The target is a tail assembly chaperone: MAVKLGDAPKTIEHIVKFKGTGQRLVFKVAFRNFTSSQFQALVASEISLGNLLVELITSWDAEVPLTAQGFADLEDHYPGVCAGFLEAWHDARRVAIEGN

The starting binder is a nanobody (VHH): AVQLQASGGGFVQPGGSLRLSCAASGFTYRVVVSGWFRQAPGKEREFVSAISESGEAIYYADSVKGRFTISRDNSKNTVYLQMNSLRAEDTATYYCARHVIVRDPVTGTLKLKPVWGQGTQVTVSS

Here is the predicted structure of the unmutated complex.
């Protein structure tokens, strides 16, 4: 019998924090829990970081729209934030697996 | 120019071991994930293993779990794949890749881009 992907949650709630001079950014996000194979299919070829993050995040508490343009706007104001969300997705998935 | 060089392939009997290396040079981009992929003749390229830049997130395809170990040496800018208990179905050309963040020079859009190395052949045969 194959192990079902449903043994892990479909989404993973995570708090993403960014350090910065003068302003603290904290986001509550729901990350989509892709398997390694599913993630690798998304990134098998070049993909805009905004389009990737739209696939990885199902909801969040930001006032910016959850769209590729929304991520572009956020990146313009806070350089590095999109890479930070990608890194947070990896961390959230690792923690969820360990926490059952 | 960014270059990835995979090496360490060869011929080995079933149950044997090989260690693949992927050395990088000329890298100026932010690396997010480094990984190994393989492709047998007539088949699509498939994921084998990946390791995040921090080294804390490690992934394996189900077919290699418990037999293969990915690791990195930052002082040599090299990622390794230790392959133990090799089987005939592991026969393939193995490619290393790094996923990097690049900025499109025309649009300014950030993209995640795979950078591929040259392949190294692994043949497992009795």
């Amino acid at each position: 019998m194959a192990v079902k992907l449903g043994d892990a949650p479909k989404t993973i709630e995570h708090i993403v924090k960014f350090k910065g001079t003068g302003q603290r950014l904290v986001f509550k996000v729901a990350f989509r829990n892709f398997t390694s194979s599913q993630f690798q299919a998304l990134v098998a070829s070049e993909i805009s970081l905004g389009n990737l993050l739209v696939e990885l995040i199902t909801s969040w508490d930001a006032e910016v729209p959850l769209t590729a343009q929304g991520f572009a706007d956020l990146e313009d104001h806070y350089p590095g934030v999109c890479a930070g969300f990608l890194e947070a997705w990896h961390d959230a998935r690792r923690v969820a697996i360990e926490g059952n | 120019a960014v270059q990835l060089q995979a090496s360490g392939g060869g011929f080995v009997q079933p149950g044997g071991s090989l260690r693949l290396s992927c050395a990088a040079s000329g890298f100026t981009y932010r690396v997010v994930v480094s990984g190994w992929f393989r492709q047998a003749p007539g088949k699509e390229r498939e994921f084998v293993s990946a390791i995040s830049e921090s080294g804390e997130a490690i992934y394996y395809a189900d077919s290699v779990k418990g037999r293969f170990t990915i690791s990195r040496d930052n002082s040599k800018n090299t990622v390794y794949l230790q392959m133990n208990s090799l089987r005939a179905e592991d026969t393939a050309t193995y490619y290393c890749a790094r996923h990097v963040i690049v900025r499109d020079p025309v649009t300014g859009t950030l993209k995640l881009k795979p950078v591929w190395g040259q392949g190294t052949q692994v043949t497992v045969s009795s």

The site spans target helices bearing hydrophobic V43, L49 and L86, a polar stretch around target H90, and a target loop containing acidic E46. The nanobody's CDR3 lies along that loop and the hydrophobic residues, CDR1 and CDR2 meet the region from target A83 to R93, and framework F37 and F47 rest on target Q40.

Residues belong to the binder unless marked as the target's, and numbering is sequential along each chain. All structures, and all verdicts on whether a swap helps or harms binding, come from computation rather than measurement.

## Variant 1: A57L/I101L

In the starting design, A57 touches target H90, and I101 lies against target L49 and A83. Swapping both for leucine is predicted to impair binding. No reliable pose emerges, so the cause is unclear.

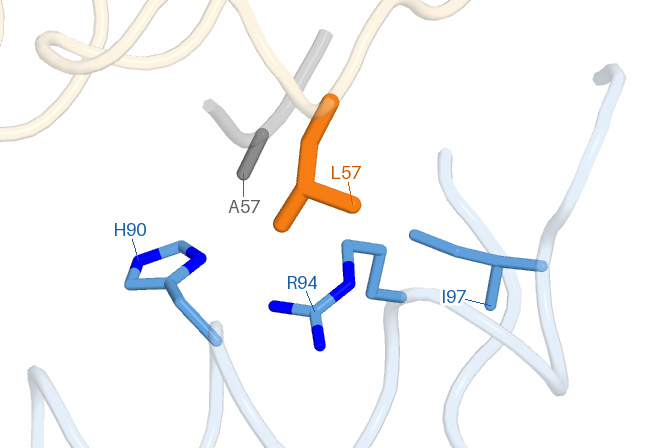
A57L, with the old side chain gray, the new one orange, and target H90, R94 and I97 blue. These views use one predicted model apiece and draw its polar contacts as dashes; the description keeps to bonds found in a majority of the models.

## Variant 2: L110Q/P114F

L110 pairs its backbone with target L49 and contacts target E75, while P114 rests on target S45. The predicted effect is negative. The binder's placement is uncertain, but losing a hydrophobic side chain or a rigid proline could unsettle CDR3.

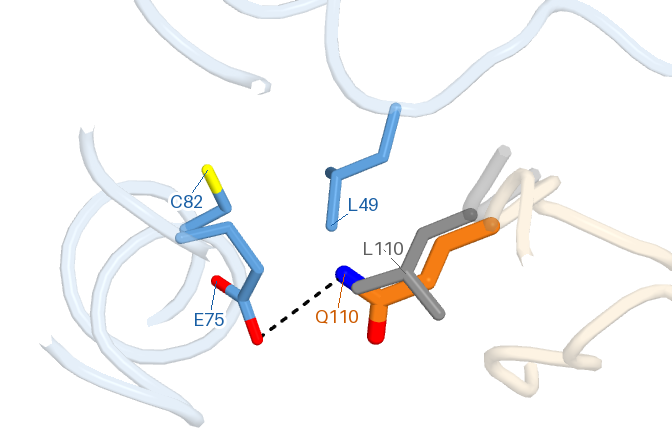
L110Q beside target L49, E75 and C82.

## Variant 3: Y59H/K111W

Y59 hydrogen-bonds to target H90, and K111 lies along target E46, I47 and S48, forming a salt bridge with the glutamate. This variant is expected to be a stronger binder and becomes the best design so far.

H59 hydrogen-bonds to target R93 and the backbone of target H90. W111 covers the same loop residues, while K113 takes over the salt bridge. Tryptophan may add packing surface without sacrificing the charge pair, though neither swap is tested alone.

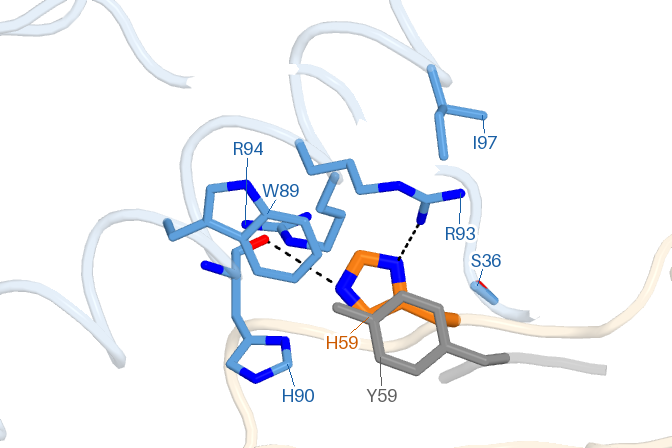
Y59H among target H90, R93 and R94.

## Variant 4: V33D

V33, in CDR1, sits against target H90. Aspartate here is predicted to improve binding and is carried forward. D33 only grazes target F39, Q40 and H90, and H59 loses its bond to the target backbone. These contacts do not explain the gain.

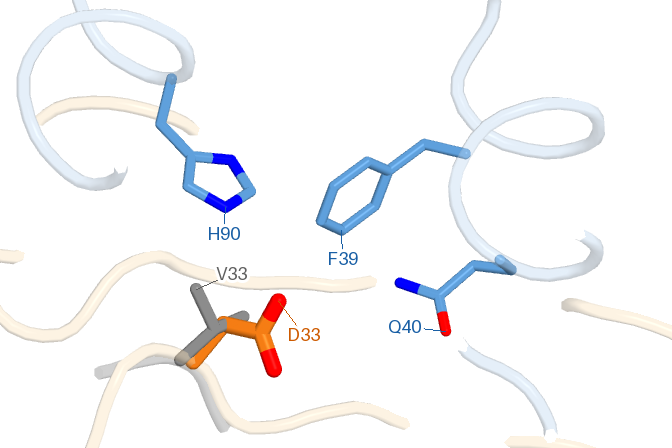
V33D near target F39, Q40 and H90.

## Variant 5: S54T/K113P

S54 brushes target D91, and K113 holds the salt bridge to target E46. The predicted effect is strongly negative, with no dependable pose. Proline removes the charge and constrains the backbone, which may matter more than the conservative swap at 54.

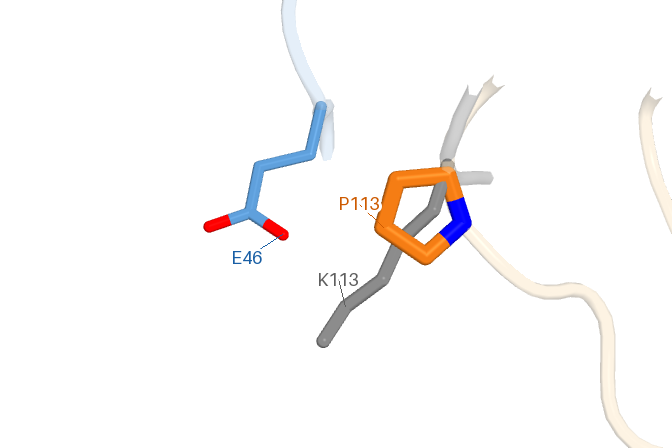
K113P near target E46, with the variant overlaid on the earlier design's pose.

## Variant 6: H59Y/K113R

H59 now touches target S36 and hydrogen-bonds to target R93, while K113 pairs with target E46. Together the swaps are predicted to improve binding, and both join the best design so far.

The restored tyrosine again hydrogen-bonds to target H90 and lies against target H90 and R93. R113 keeps the salt bridge, and its broad guanidinium group may suit the carboxylate better, but either swap could supply the gain.

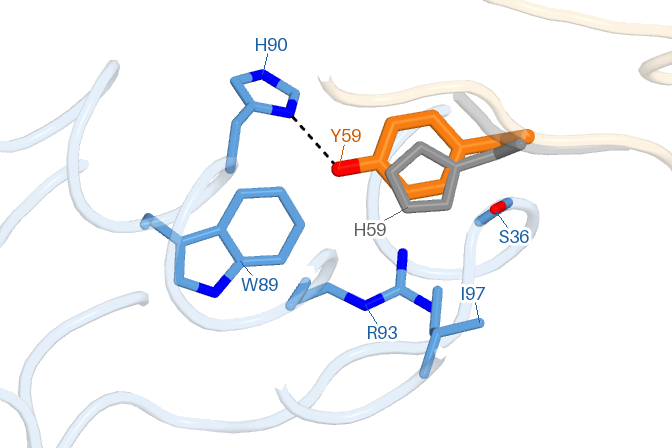
H59Y with target S36, H90 and R93.

## Variant 7: V32P/H99L

V32 contacts target L86, and H99, in CDR3, hydrogen-bonds to the backbone of target V43. A much weaker binder is expected. The complex cannot be modelled with confidence, but leucine's side chain cannot make that bond, and proline may distort CDR1.

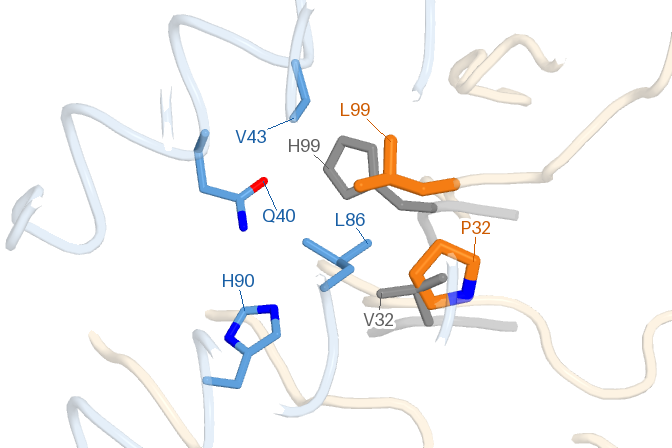
H99L and V32P with target Q40, V43, L86 and H90.

## Variant 8: A57S/H99P

A57 rests on target H90, and H99 on target V43. The pair is predicted to impair binding severely. S57 gains a hydrogen bond to the backbone of target H90, but Y59 loses its hold on that residue, and P99 makes no lasting contact. Those losses probably outweigh the new bond.

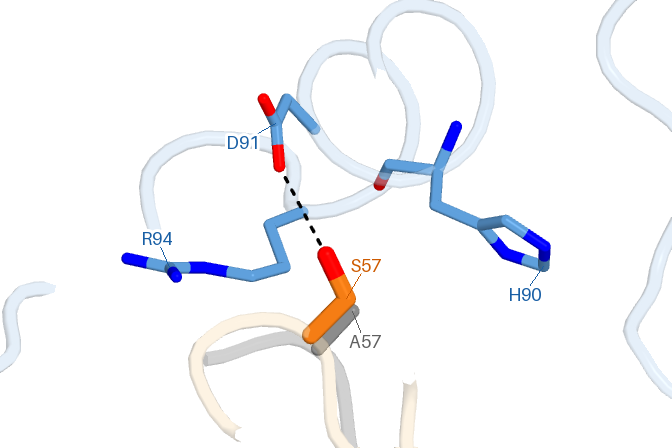
A57S beside target H90, D91 and R94.

## Variant 9: W111F/R113N

W111 covers target E46 through S48, and R113 forms the salt bridge to target E46. The predicted effect is sharply negative. F111 touches the same residues with a smaller ring, and N113 offers a neutral hydrogen bond in place of the bridge. Lost charge attraction is a likely cause, perhaps alongside reduced packing.

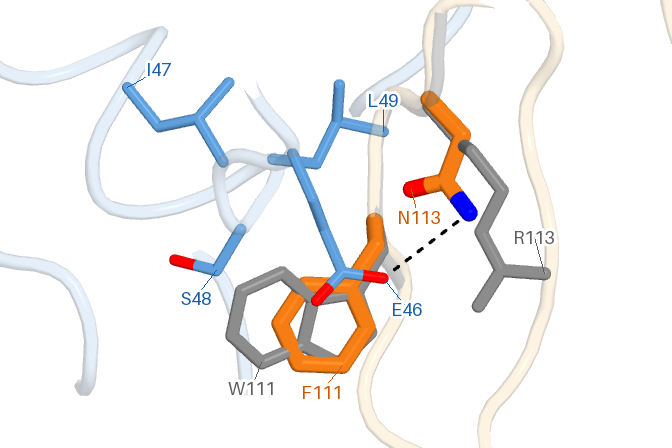
W111F and R113N along target E46, I47 and S48.

## Variant 10: E56G/H99Q

E56 sits near the like-charged target D91, while H99 bonds to the backbone of target V43. This variant is expected to be a far weaker binder.

Q99 preserves that bond, and the G56 backbone gains one to target R94. Y59, however, leaves target H90 and bonds to target R93. A more flexible CDR2 or the missing histidine ring could be responsible.

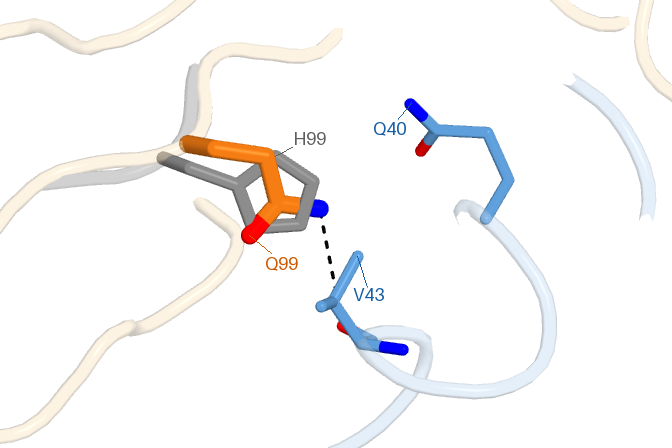
H99Q beside target Q40 and V43.

## Variant 11: Y59Q/L112N

Y59 lies against target H90 and R93. L112 nestles against target V43 and L86 and pairs its backbone with target I47. These swaps are predicted to impair binding greatly, and no trustworthy pose results. Asparagine is probably too polar for the hydrophobic patch, and losing the tyrosine ring may add to the cost.

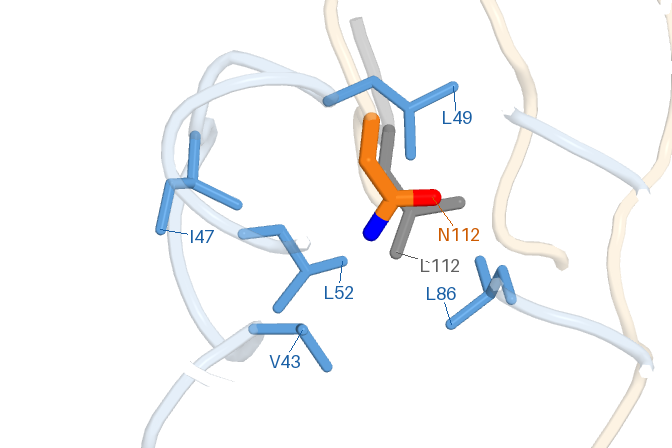
L112N among target V43, I47, L49, L52 and L86.

## Variant 12: V32Y/D33L

V32 touches target L86, whereas D33 only skims target F39 and H90. The predicted effect is negative. Y32 reaches target F39 and hydrogen-bonds to target H90 and the backbone of target L86. L33 stays peripheral, and Y59 loses contact with target R93. The bulky ring may shift its neighbours, or giving up aspartate may be the cost, consistent with variant 4.

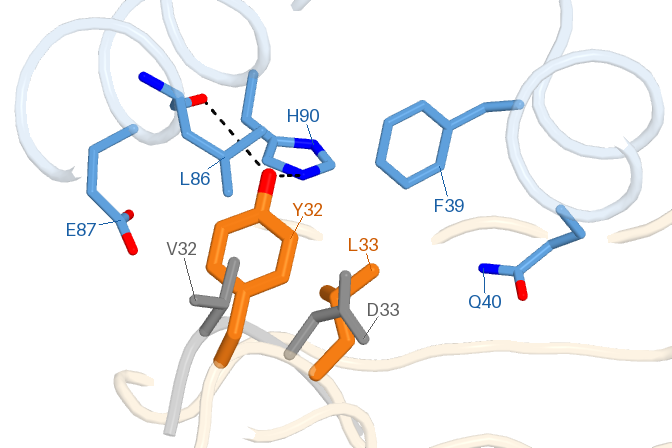
V32Y and D33L facing target F39, L86 and H90.

## Variant 13: R30S/W111Y

R30 lightly contacts target G80, A83 and E87, and W111 lies on the target loop. A weaker binder is expected. S30 has no persistent partner, Y111 keeps the loop contacts, and Y59 loses its packing against target H90 and R93. As in variant 9, a smaller ring may serve less well, though a second swap again clouds the comparison.

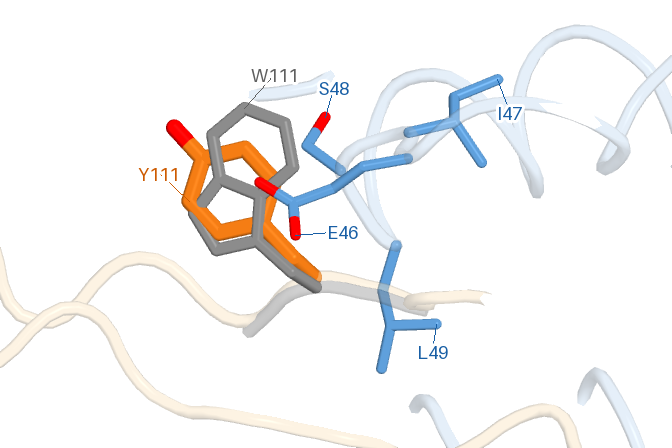
W111Y against target E46, I47 and S48.

## Variant 14: E56Y/L112T

E56 neighbours target D91, and L112 meets target V43 and L86. The predicted effect is heavily negative. With no settled pose, one can only infer that short, polar threonine fills the leucine's place poorly; tyrosine may also contribute.

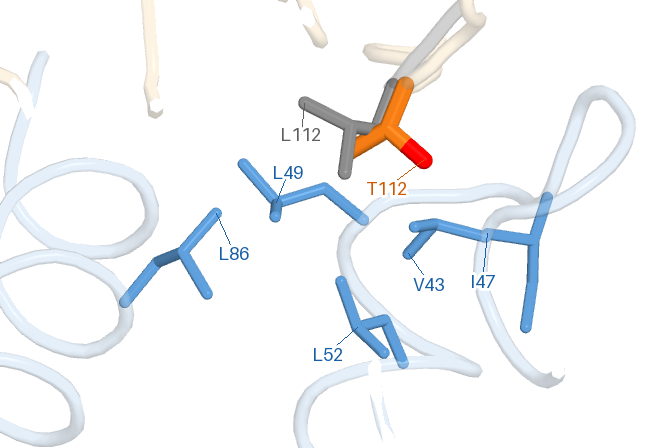
L112T with target V43, I47 and L86.

## Variant 15: V32D

V32 makes a hydrophobic contact with target L86. This single swap is predicted to impair binding substantially. D32 still touches that leucine, so the likely penalty is stripping water from a charged group beside a nonpolar partner. Aspartate thus has opposite predicted effects at adjacent positions 32 and 33.

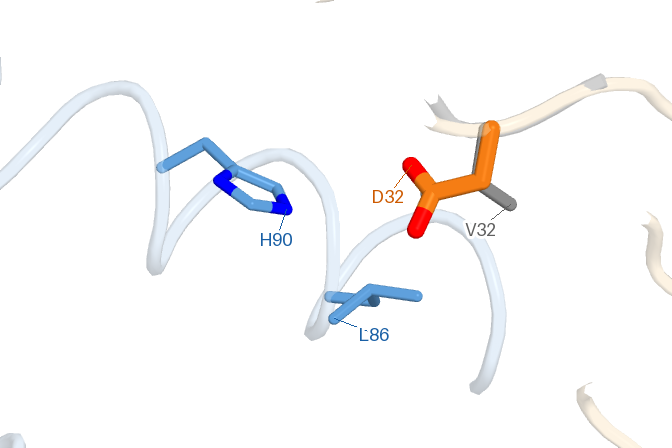
V32D beside target L86 and H90.

## Variant 16: E56R/H99D

E56 faces acidic target D91, and H99 holds the backbone of target V43. The result is expected to be a much weaker binder.

R56 forms a salt bridge with target D91 and a backbone hydrogen bond to target R94, but also approaches that arginine's positive charge. D33 and S54 gain hydrogen bonds to target H90 and E87, respectively. However, D99 loses the backbone bond and F47 leaves target Q40, suggesting that new polar contacts cannot make up for the histidine.

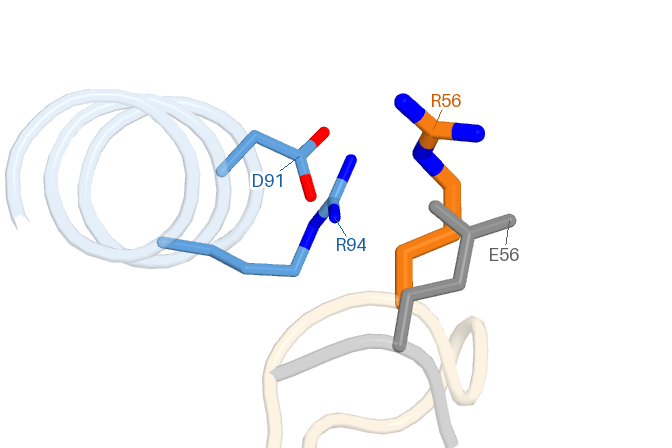
E56R with target D91 and R94.

## Variant 17: D33K/L112R

D33 sits at the fringe of target F39 and H90, while L112 presses on target V43 and L86. The predicted effect is strongly negative, and no convincing pose is found. Arginine probably fits the hydrophobic patch badly, and the charge reversal at 33 may also hurt.

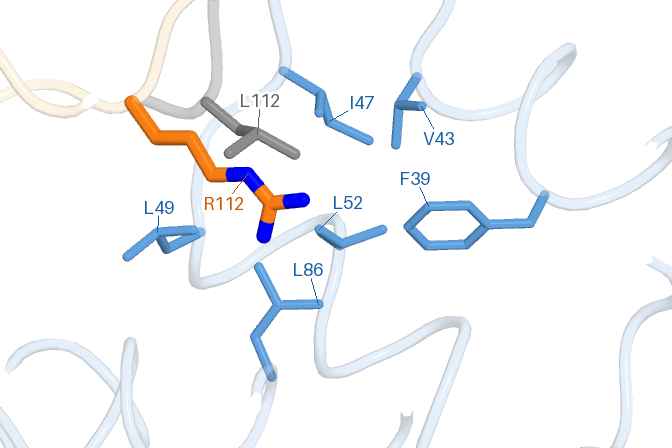
L112R near target V43, L49 and L86, with the variant superimposed on the earlier design's pose.

## Variant 18: I101F

I101 contacts target L49 and A83. Phenylalanine is predicted to impair binding. F101 keeps both contacts and adds target L86, but Y59 loses target H90 and L110 loses target E75. The larger ring may nudge the binder out of position.

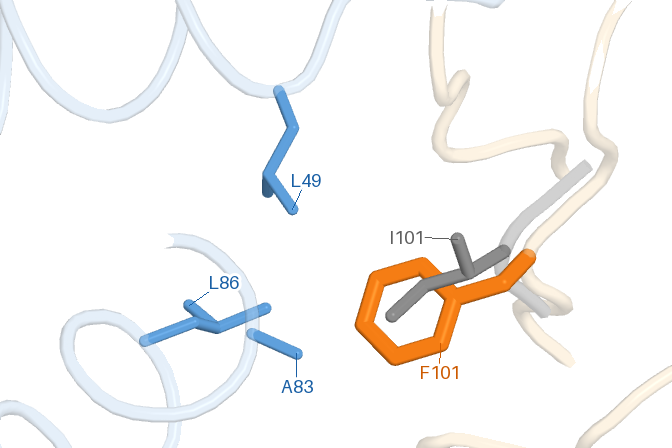
I101F among target L49, A83 and L86.

## The final design and what the target wants

The best design overall is variant 6: AVQLQASGGGFVQPGGSLRLSCAASGFTYRVVDSGWFRQAPGKEREFVSAISESGEAIYYADSVKGRFTISRDNSKNTVYLQMNSLRAEDTATYYCARHVIVRDPVTGTLWLRPVWGQGTQVTVSS

It differs from the start by V33D/K111W/K113R and is expected to be a far stronger binder, although confidence in its modelled interface is only moderate.

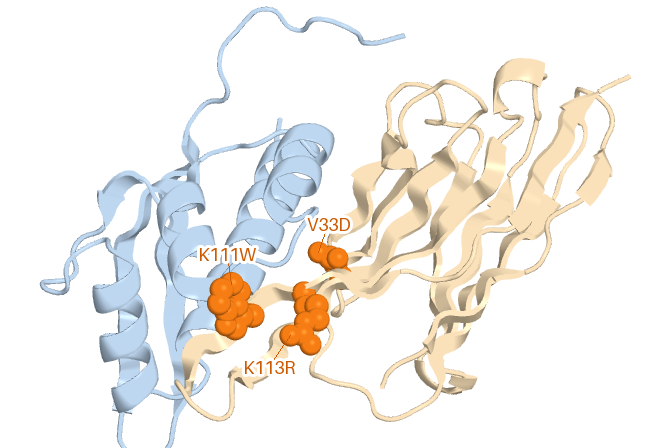
The final complex, with the target pale blue, the binder pale orange, and side chains that differ from the start as orange spheres.

The predictions favor aliphatic side chains against the target's hydrophobic patch, namely V32, I101, L110 and L112, with the last two also pairing with the target backbone. Around these, they favor histidine at 99 beside target V43, tyrosine at 59 against target H90, and aspartate at peripheral position 33. Along the target loop, they favor a broad aromatic at 111 and a positive charge at 113 for target E46.

They argue against aspartate at 32, extra bulk at 101, polar or charged residues at 112, and replacing H99. Only the first two of these warnings rest on single swaps, so the others are less certain.